A helical minibinder for a Chloroflexota glutaredoxin family protein

The target is a glutaredoxin family protein from a Chloroflexota bacterium, with this sequence: MVLRDARAVRGARSGPSHPAAGTPARRGAVTEVVLFSREDCSPCVHAGDALRRLGREFAFELRERDVDADPSLAARYGDRVPVIAVEGREVSEGRIDTGAVRRALAEAGRAVDSNSGRS

The site is a short helical stretch flanked by acidic residues. The 80-residue binder set against it starts as: PISEEELRALVAIAAAYFRVYAEQRGYRRFLRLSEDEVTAIAYVFAYQYLRQGGPEGPRAFIRYLYRYARRFLRRYYRAQ

Predicted structure:
């Protein structure tokens, strides 16, 4: 289906750290992925599909932002869509670089797991 | 006649578009412009859009800016 189905985050605890008492330090904290896109953009559809497939391997919340709904987004991203940011860092633009996105997701998961092991 | 409120709203949209576009691309001559100068340029685009009967809504105007305003910025402010 579409991005909306992928927003049903898998609920994995791959994101936030856990406090020493075994309680998560940040409820609902999960790796955030943003897809900057626009209507009538075939590469944007392909990027969305690739991100849904990655959602089977990694736990993340996917948000799609229509760049033409905001002048700042249109100015920043309009020439570059689709743009994928993982935890606020742009890791792919134009034709999706699935390897780069996968590496960024793996890094975000390791950082969270490392923090969650602390007391 | 052109609605002053609608014109003001589109001017704000265009000014935001121009500032971000220039910042992202390092258009130094544009970045040295004052707020009033940027507003004057934004006004020209907003006014022309309304005068020619551009479709209503901020999304339509933002697409207009993407099509025409970025060409203006590249032509007059790029590589300086």
């Amino acid at each position: 289906m579409v991005l909306r189905d992928a927003r049903a985050v898998r609920g994995a605890r791959s994101g936030p750290s856990h406090p020493a008492a075994g309680t998560p330090a940040r409820r609902g904290a999960v790796t955030e992925v943003v897809l900057f896109s626009r209507e009538d953009c075939s590469p944007c559809v392909h990027a969305g599909d690739a991100l849904r497939r990655l959602g089977r391997e990694f736990a993340f919340e996917l948000r799609e932002r229509d760049v033409d709904a905001d002048p700042s987004l249109a100015a920043r991203y309009g020439d570059r869509v689709p743009v994928i940011a993982v935890e606020g860092r742009e890791v792919s633009e134009g034709r999706i670089d699935t390897g780069a996105v996968r590496r960024a997701l793996a890094e975000a998961g390791r950082a969270v797991d490392s923090n969650s092991g602390r007391s | 006649p052109i609605s002053e409120e609608e014109l003001r709203a589109l001017v704000a949209i265009a000014a935001a578009y121009f500032r971000v576009y220039a910042e992202q691309r390092g258009y130094r001559r544009f970045l040295r412009l004052s707020e009033d100068e940027v507003t004057a340029i934004a006004y020209v685009f907003a006014y022309q859009y309304l005068r020619q009967g551009g479709p209503e809504g901020p999304r339509a105007f933002i697409r207009y800016l993407y099509r025409y305003a970025r060409r203006f910025l590249r032509r007059y402010y790029r590589a300086q």

All structures and outcomes here are computed from modelled complexes, and none is measured.

Binder helix 1 lies over target Pro71, Ser72, Ala74, Ala75 and Arg76, while helix 4 reaches from target Asp66 and Asp68 to the loop holding Gly78 and Asp79. Each candidate carries swaps in the binder and is compared with the parent, the best design so far.

Ile13Leu with Tyr17Pro comes out far behind in the prediction. Both original residues touch target Pro71, and the tyrosine also covers Ala74 and Ala75. The candidate has no reliable placement, plausibly because proline removes the ring and disrupts helix 1.

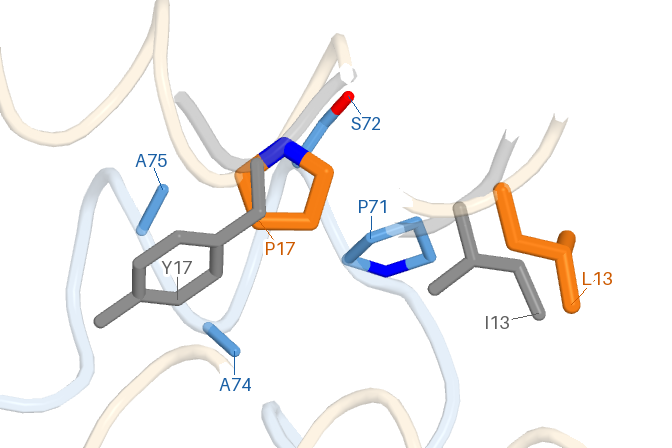
Tyr17Pro and Ile13Leu are overlaid on the parent's pose near target Pro71 and Ala75, with old side chains gray, new ones orange and target residues blue. Dashes in these pictures mark polar contacts in a single prediction; a bond that most other predictions lack is treated as absent in the text.

With Arg63Tyr and Tyr66Arg, predicted binding is far weaker. The parent's arginine rests on target Asp68, and its tyrosine hydrogen bonds to the target Gly78 backbone. No dependable complex emerges, and one possible cause is the new arginine's position near target Arg38, a like charge.

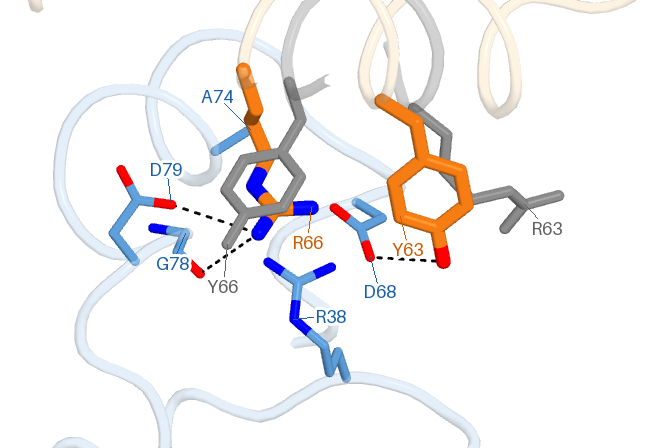
Tyr66Arg and Arg63Tyr are shown with target Arg38, Asp68, Gly78 and Asp79.

Tyr21Arg plus Arg25Gln falls behind in the prediction. Binder Arg21 takes over Arg25's salt bridge to target Asp79 and its hydrogen bond to the Ala75 backbone, while Gln25 makes no lasting contact. One side chain working in place of two may explain the loss.

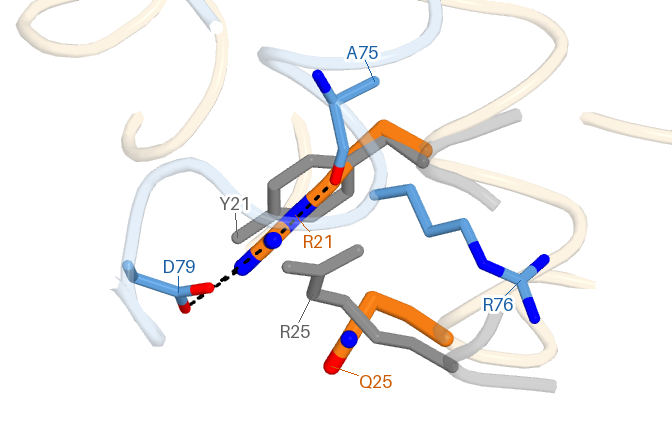
Tyr21Arg and Arg25Gln appear beside target Ala75, Arg76 and Asp79.

Pairing Ala16Phe with Ile62Glu greatly weakens predicted binding. Both parent residues meet target Pro71, and the isoleucine also lies against Asp68 and Asp70. The candidate cannot be placed with confidence; the glutamate may be repelled by those acids, or the phenylalanine may crowd the proline.

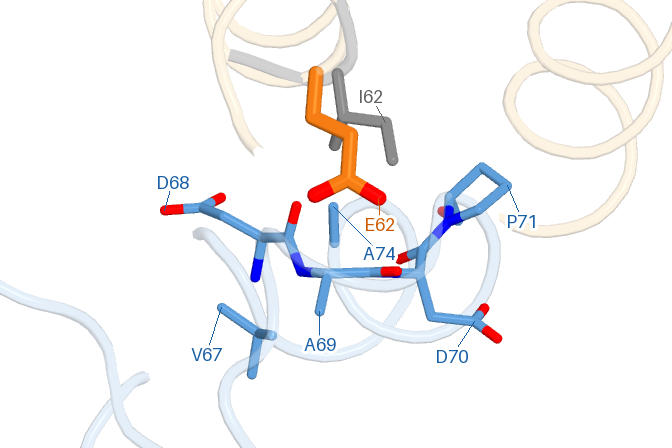
Ile62Glu is overlaid on the parent's pose near target Asp68, Asp70 and Pro71.

Val44Ala with Tyr66His comes out ahead in the prediction and becomes the parent. Binder position 44 has no steady contact either way. The histidine keeps the hydrogen bond to the target Gly78 backbone, leaves Arg38 and adds a hydrogen bond to Asp79. A compact polar ring seems to suit this loop, though the swaps are not tested separately.

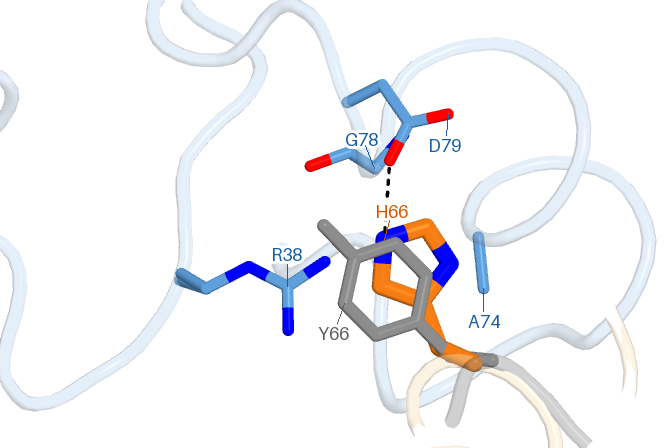
Tyr66His is shown among target Arg38, Gly78 and Asp79.

Together, Tyr21Phe, Arg25Lys, Arg59Met and Arg63Lys leave predicted binding far weaker. In the parent, Tyr21 and Arg25 bond to target Asp79, Arg59 pairs with target Asp66, and Arg63 touches target Asp68. Removing or altering all these polar groups may be why no convincing complex forms.

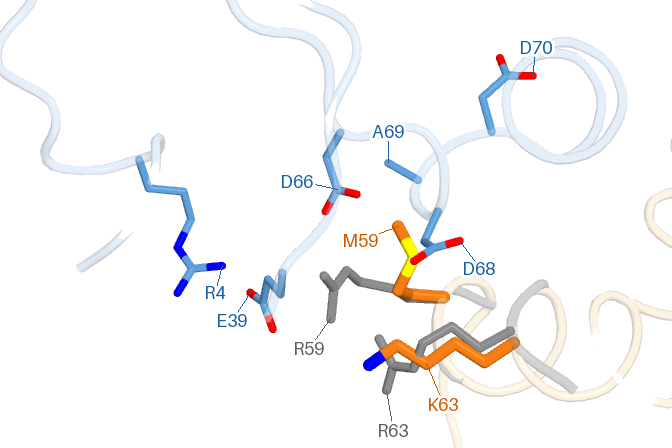
Arg59Met and Arg63Lys are overlaid on the parent's pose near target Asp66 and Asp68.

The candidate with Arg25Lys and His66Gln trails the parent in the prediction. The lysine only grazes target Asp79, losing the arginine's salt bridge and backbone hydrogen bond. The glutamine bonds to target Arg38 and Asp68 instead of Gly78 and Asp79. Binder Arg70 gains packing against target Asp79, apparently too little to compensate.

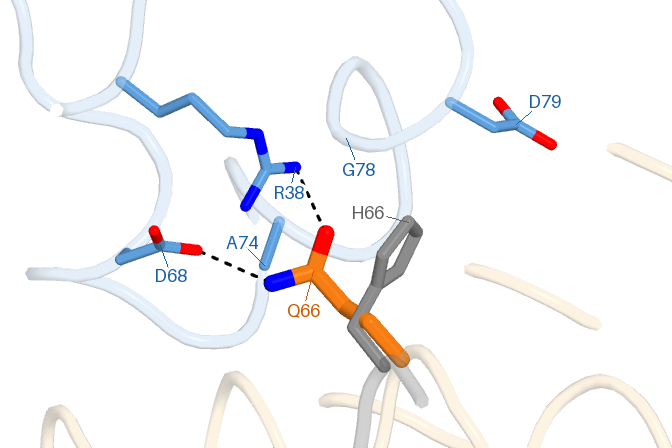
His66Gln appears with target Arg38, Asp68, Gly78 and Asp79.

Predicted binding is stronger with Ala9Arg, Ile13Ala, Ala16Ile and Ala79Leu, and all are carried forward. Binder Ala13 still touches target Pro71, while the larger Ile16 extends from that proline to target Ser72. Binder positions 9 and 79 make no steady contact, so the shift of bulk along helix 1 is a likely, but unisolated, cause.

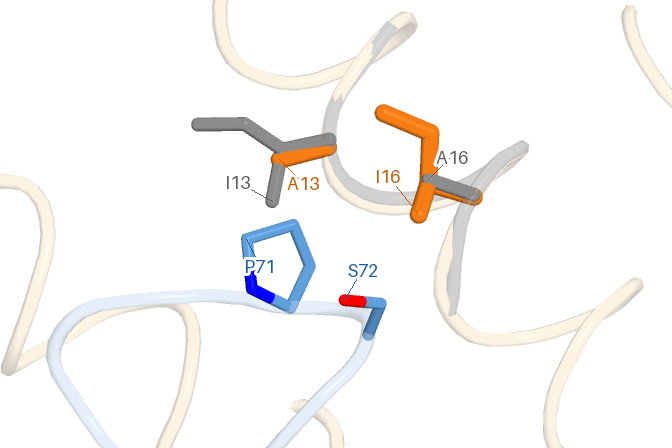
Ala16Ile and Ile13Ala are shown beside target Pro71 and Ser72.

Ala13Phe, Tyr17His, Arg25Gln and Arg63Lys put the candidate far behind in the prediction. The parent's residues cover target Pro71, Ala74 and Ala75 and form salt bridges to Asp79 and Asp68. The new placement is uncertain, perhaps reflecting crowding at the proline and the loss of binder Arg25's charge.

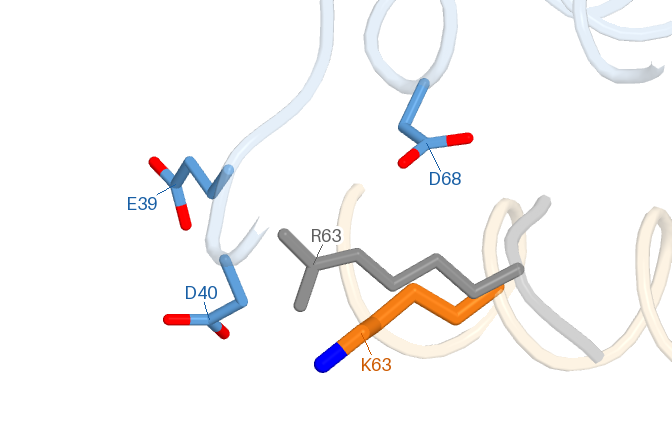
Arg63Lys is overlaid on the parent's pose near target Glu39 and Asp68.

Ser3Asp with Phe18Leu strengthens predicted binding, making this the new parent. Neither position holds a target contact before or after, and binder Val20 stops touching target Arg76. The contacts do not explain the gain.

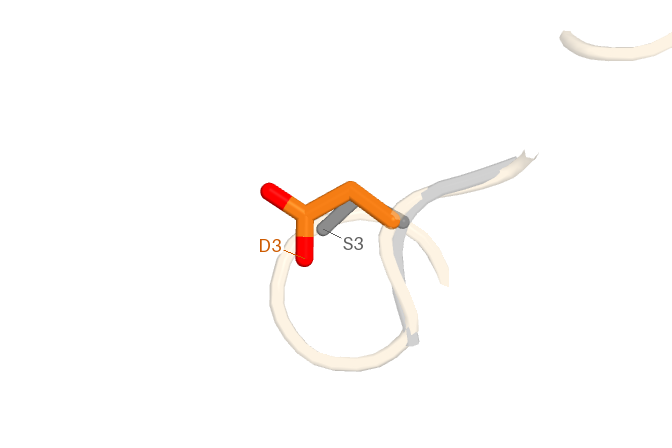
Ser3Asp is shown with the old binder overlaid on the new pose and no target residue close enough to draw.

For Arg59Asp with Ile62Val, predicted binding is far weaker. The arginine pairs with target Asp66, and the isoleucine spans target Asp68 through Pro71. No trustworthy pose results, which is consistent with an acid now facing an acid and a shorter side chain covering less surface.

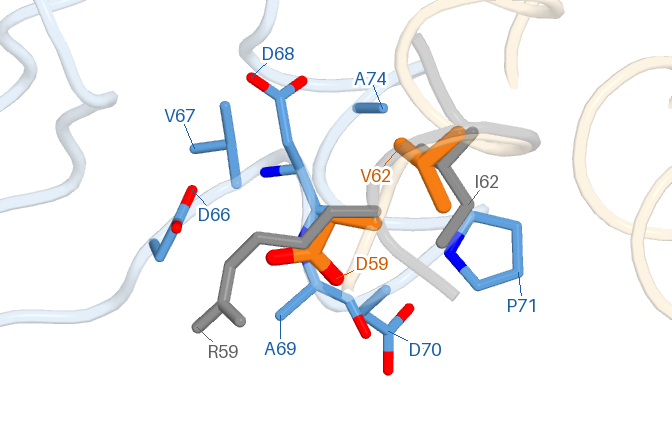
Ile62Val and Arg59Asp are overlaid on the parent's pose along target Asp66 through Pro71.

Arg59Ile combined with His66Phe lands far behind in the prediction. The parent has a salt bridge to target Asp66 and a hydrogen bond to target Asp79 at these positions. The nonpolar replacements can make neither, a plausible reason that the binder finds no clear seat.

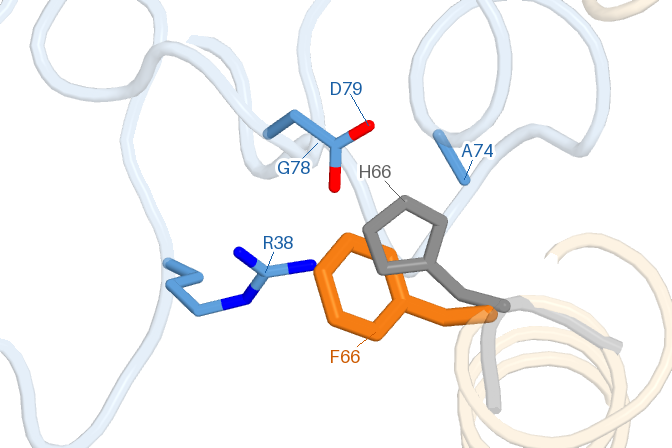
His66Phe is overlaid on the parent's pose near target Gly78 and Asp79.

With Tyr17Trp, Tyr21Phe, Ile62Ala and His66Phe, predicted binding is weaker. The phenylalanines touch the target but lose their predecessors' hydrogen bonds to its Asp79, and the alanine reaches only target Asp68. The binder shifts, lifting its Ala13 and Ile16 off target Pro71. New packing elsewhere on helix 1 seems not to repay these losses.

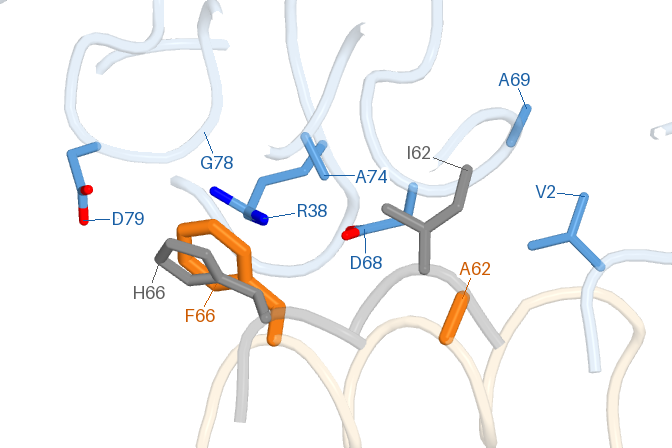
His66Phe and Ile62Ala appear with target Arg38, Asp68 and Asp79.

Ile16Glu, Arg25Lys, Tyr64Phe and His66Met come out behind in the prediction. The glutamate gains a hydrogen bond to target Ser72 but sits near the like charge of Asp70. The lysine and methionine give up the parent's bonds to target Asp79, while binder position 64 stays out of contact. Repulsion and lost bonds may both contribute.

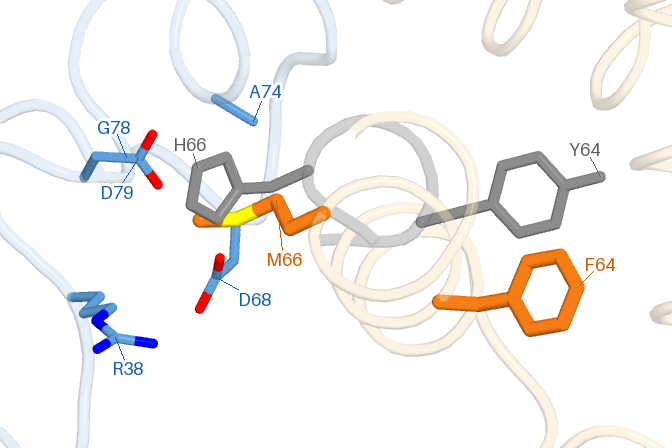
His66Met and Tyr64Phe are shown with target Ala74, Gly78 and Asp79.

Gln48Glu plus His66Trp gives weaker predicted binding. The tryptophan keeps the histidine's contact with target Gly78 and hydrogen bond to Asp79, and also touches Arg38. Binder position 48 remains off the interface. The contacts offer no clear cause, though ring size or the added negative charge could matter.

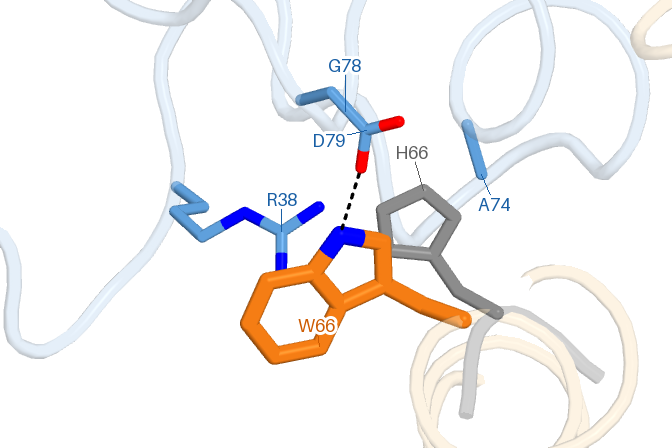
His66Trp appears beside target Arg38, Gly78 and Asp79.

Predicted binding drops sharply with Gln24Asp and Arg25Ile. The parent's glutamine leans on target Arg76, and its arginine bonds to target Ala75 and Asp79. Isoleucine cannot make those bonds, which may be why the candidate lacks a reliable pose.

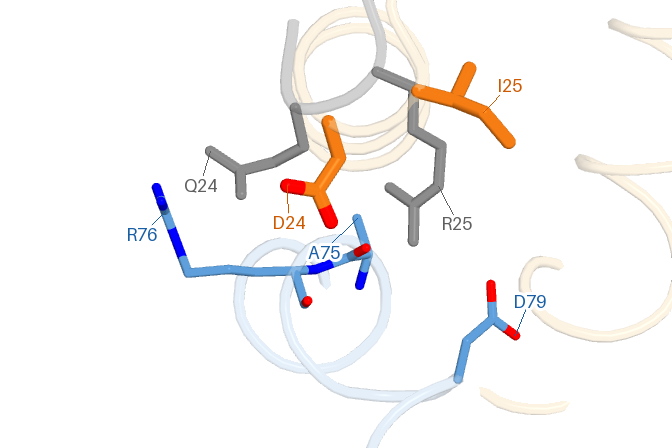
Arg25Ile and Gln24Asp are overlaid on the parent's pose near target Ala75, Arg76 and Asp79.

Val20Thr with Arg63Lys comes out about level in the prediction, and the parent stays. Threonine, similar in shape to valine, still touches target Ser72 and Ala75. The lysine rests on target Asp68 without the arginine's salt bridges to Glu39 and Asp68, suggesting that these are dispensable here.

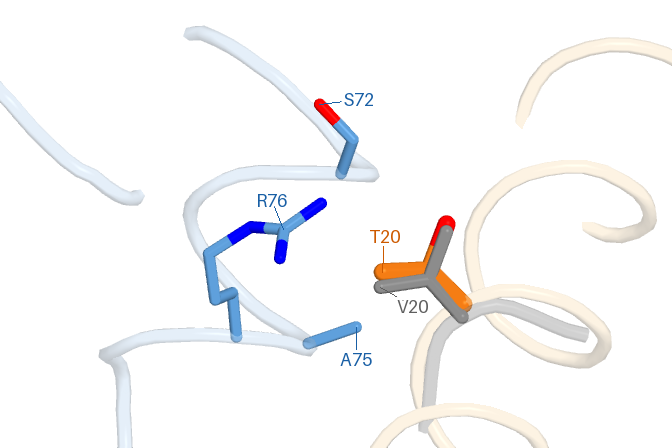
Val20Thr is shown with target Ser72, Ala75 and Arg76.

The combination of Arg9Glu, Pro58Leu, His66Met and Arg74Glu falls behind in the prediction. The methionine lies against target Arg38, Ala74 and Gly78 but lacks the histidine's hydrogen bond to Asp79, and binder Tyr21 loses its bond to the same acid. The other swapped positions make little or no contact, although their added negative charge may suit this acidic site poorly.

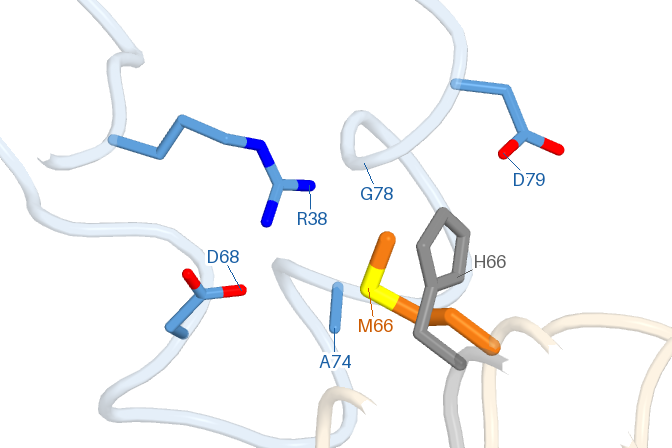
His66Met appears among target Arg38, Ala74, Gly78 and Asp79.

The best design overall carries Ser3Asp, Ala9Arg, Ile13Ala, Ala16Ile, Phe18Leu, Val44Ala, Tyr66His and Ala79Leu. It is far ahead of the start in the prediction, with a confidently modelled interface. Its sequence is: PIDEEELRRLVAAAAIYLRVYAEQRGYRRFLRLSEDEVTAIAYAFAYQYLRQGGPEGPRAFIRYLHRYARRFLRRYYRLQ

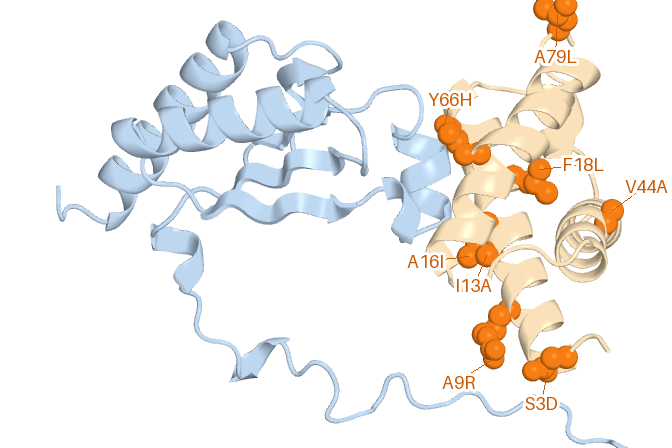
The final complex shows the target in pale blue, the binder in pale orange and side chains changed from the start as orange spheres.

The predictions favor a binder that covers target Pro71, Ala74 and Ala75 with well-fitted nonpolar surface and offers the surrounding acids positive charges or hydrogen bond donors. On the binder, the packing comes from a small Ala13, branched Ile16 and Ile62, aromatic Tyr17, and valine or threonine at position 20. Binder Tyr21, Arg25, His66 and Arg70 converge on target Asp79, while binder Arg59 pairs with target Asp66. Binder position 63 appears to accept lysine as well as arginine.

The predictions disfavor replacing binder Arg25, even with lysine, or losing Arg59. They also go against acids at binder positions 16, 59 and 62, proline within helix 1, and exchanging His66 for glutamine, methionine or a larger ring. Because every candidate combines swaps, each of these preferences is an inference from grouped changes.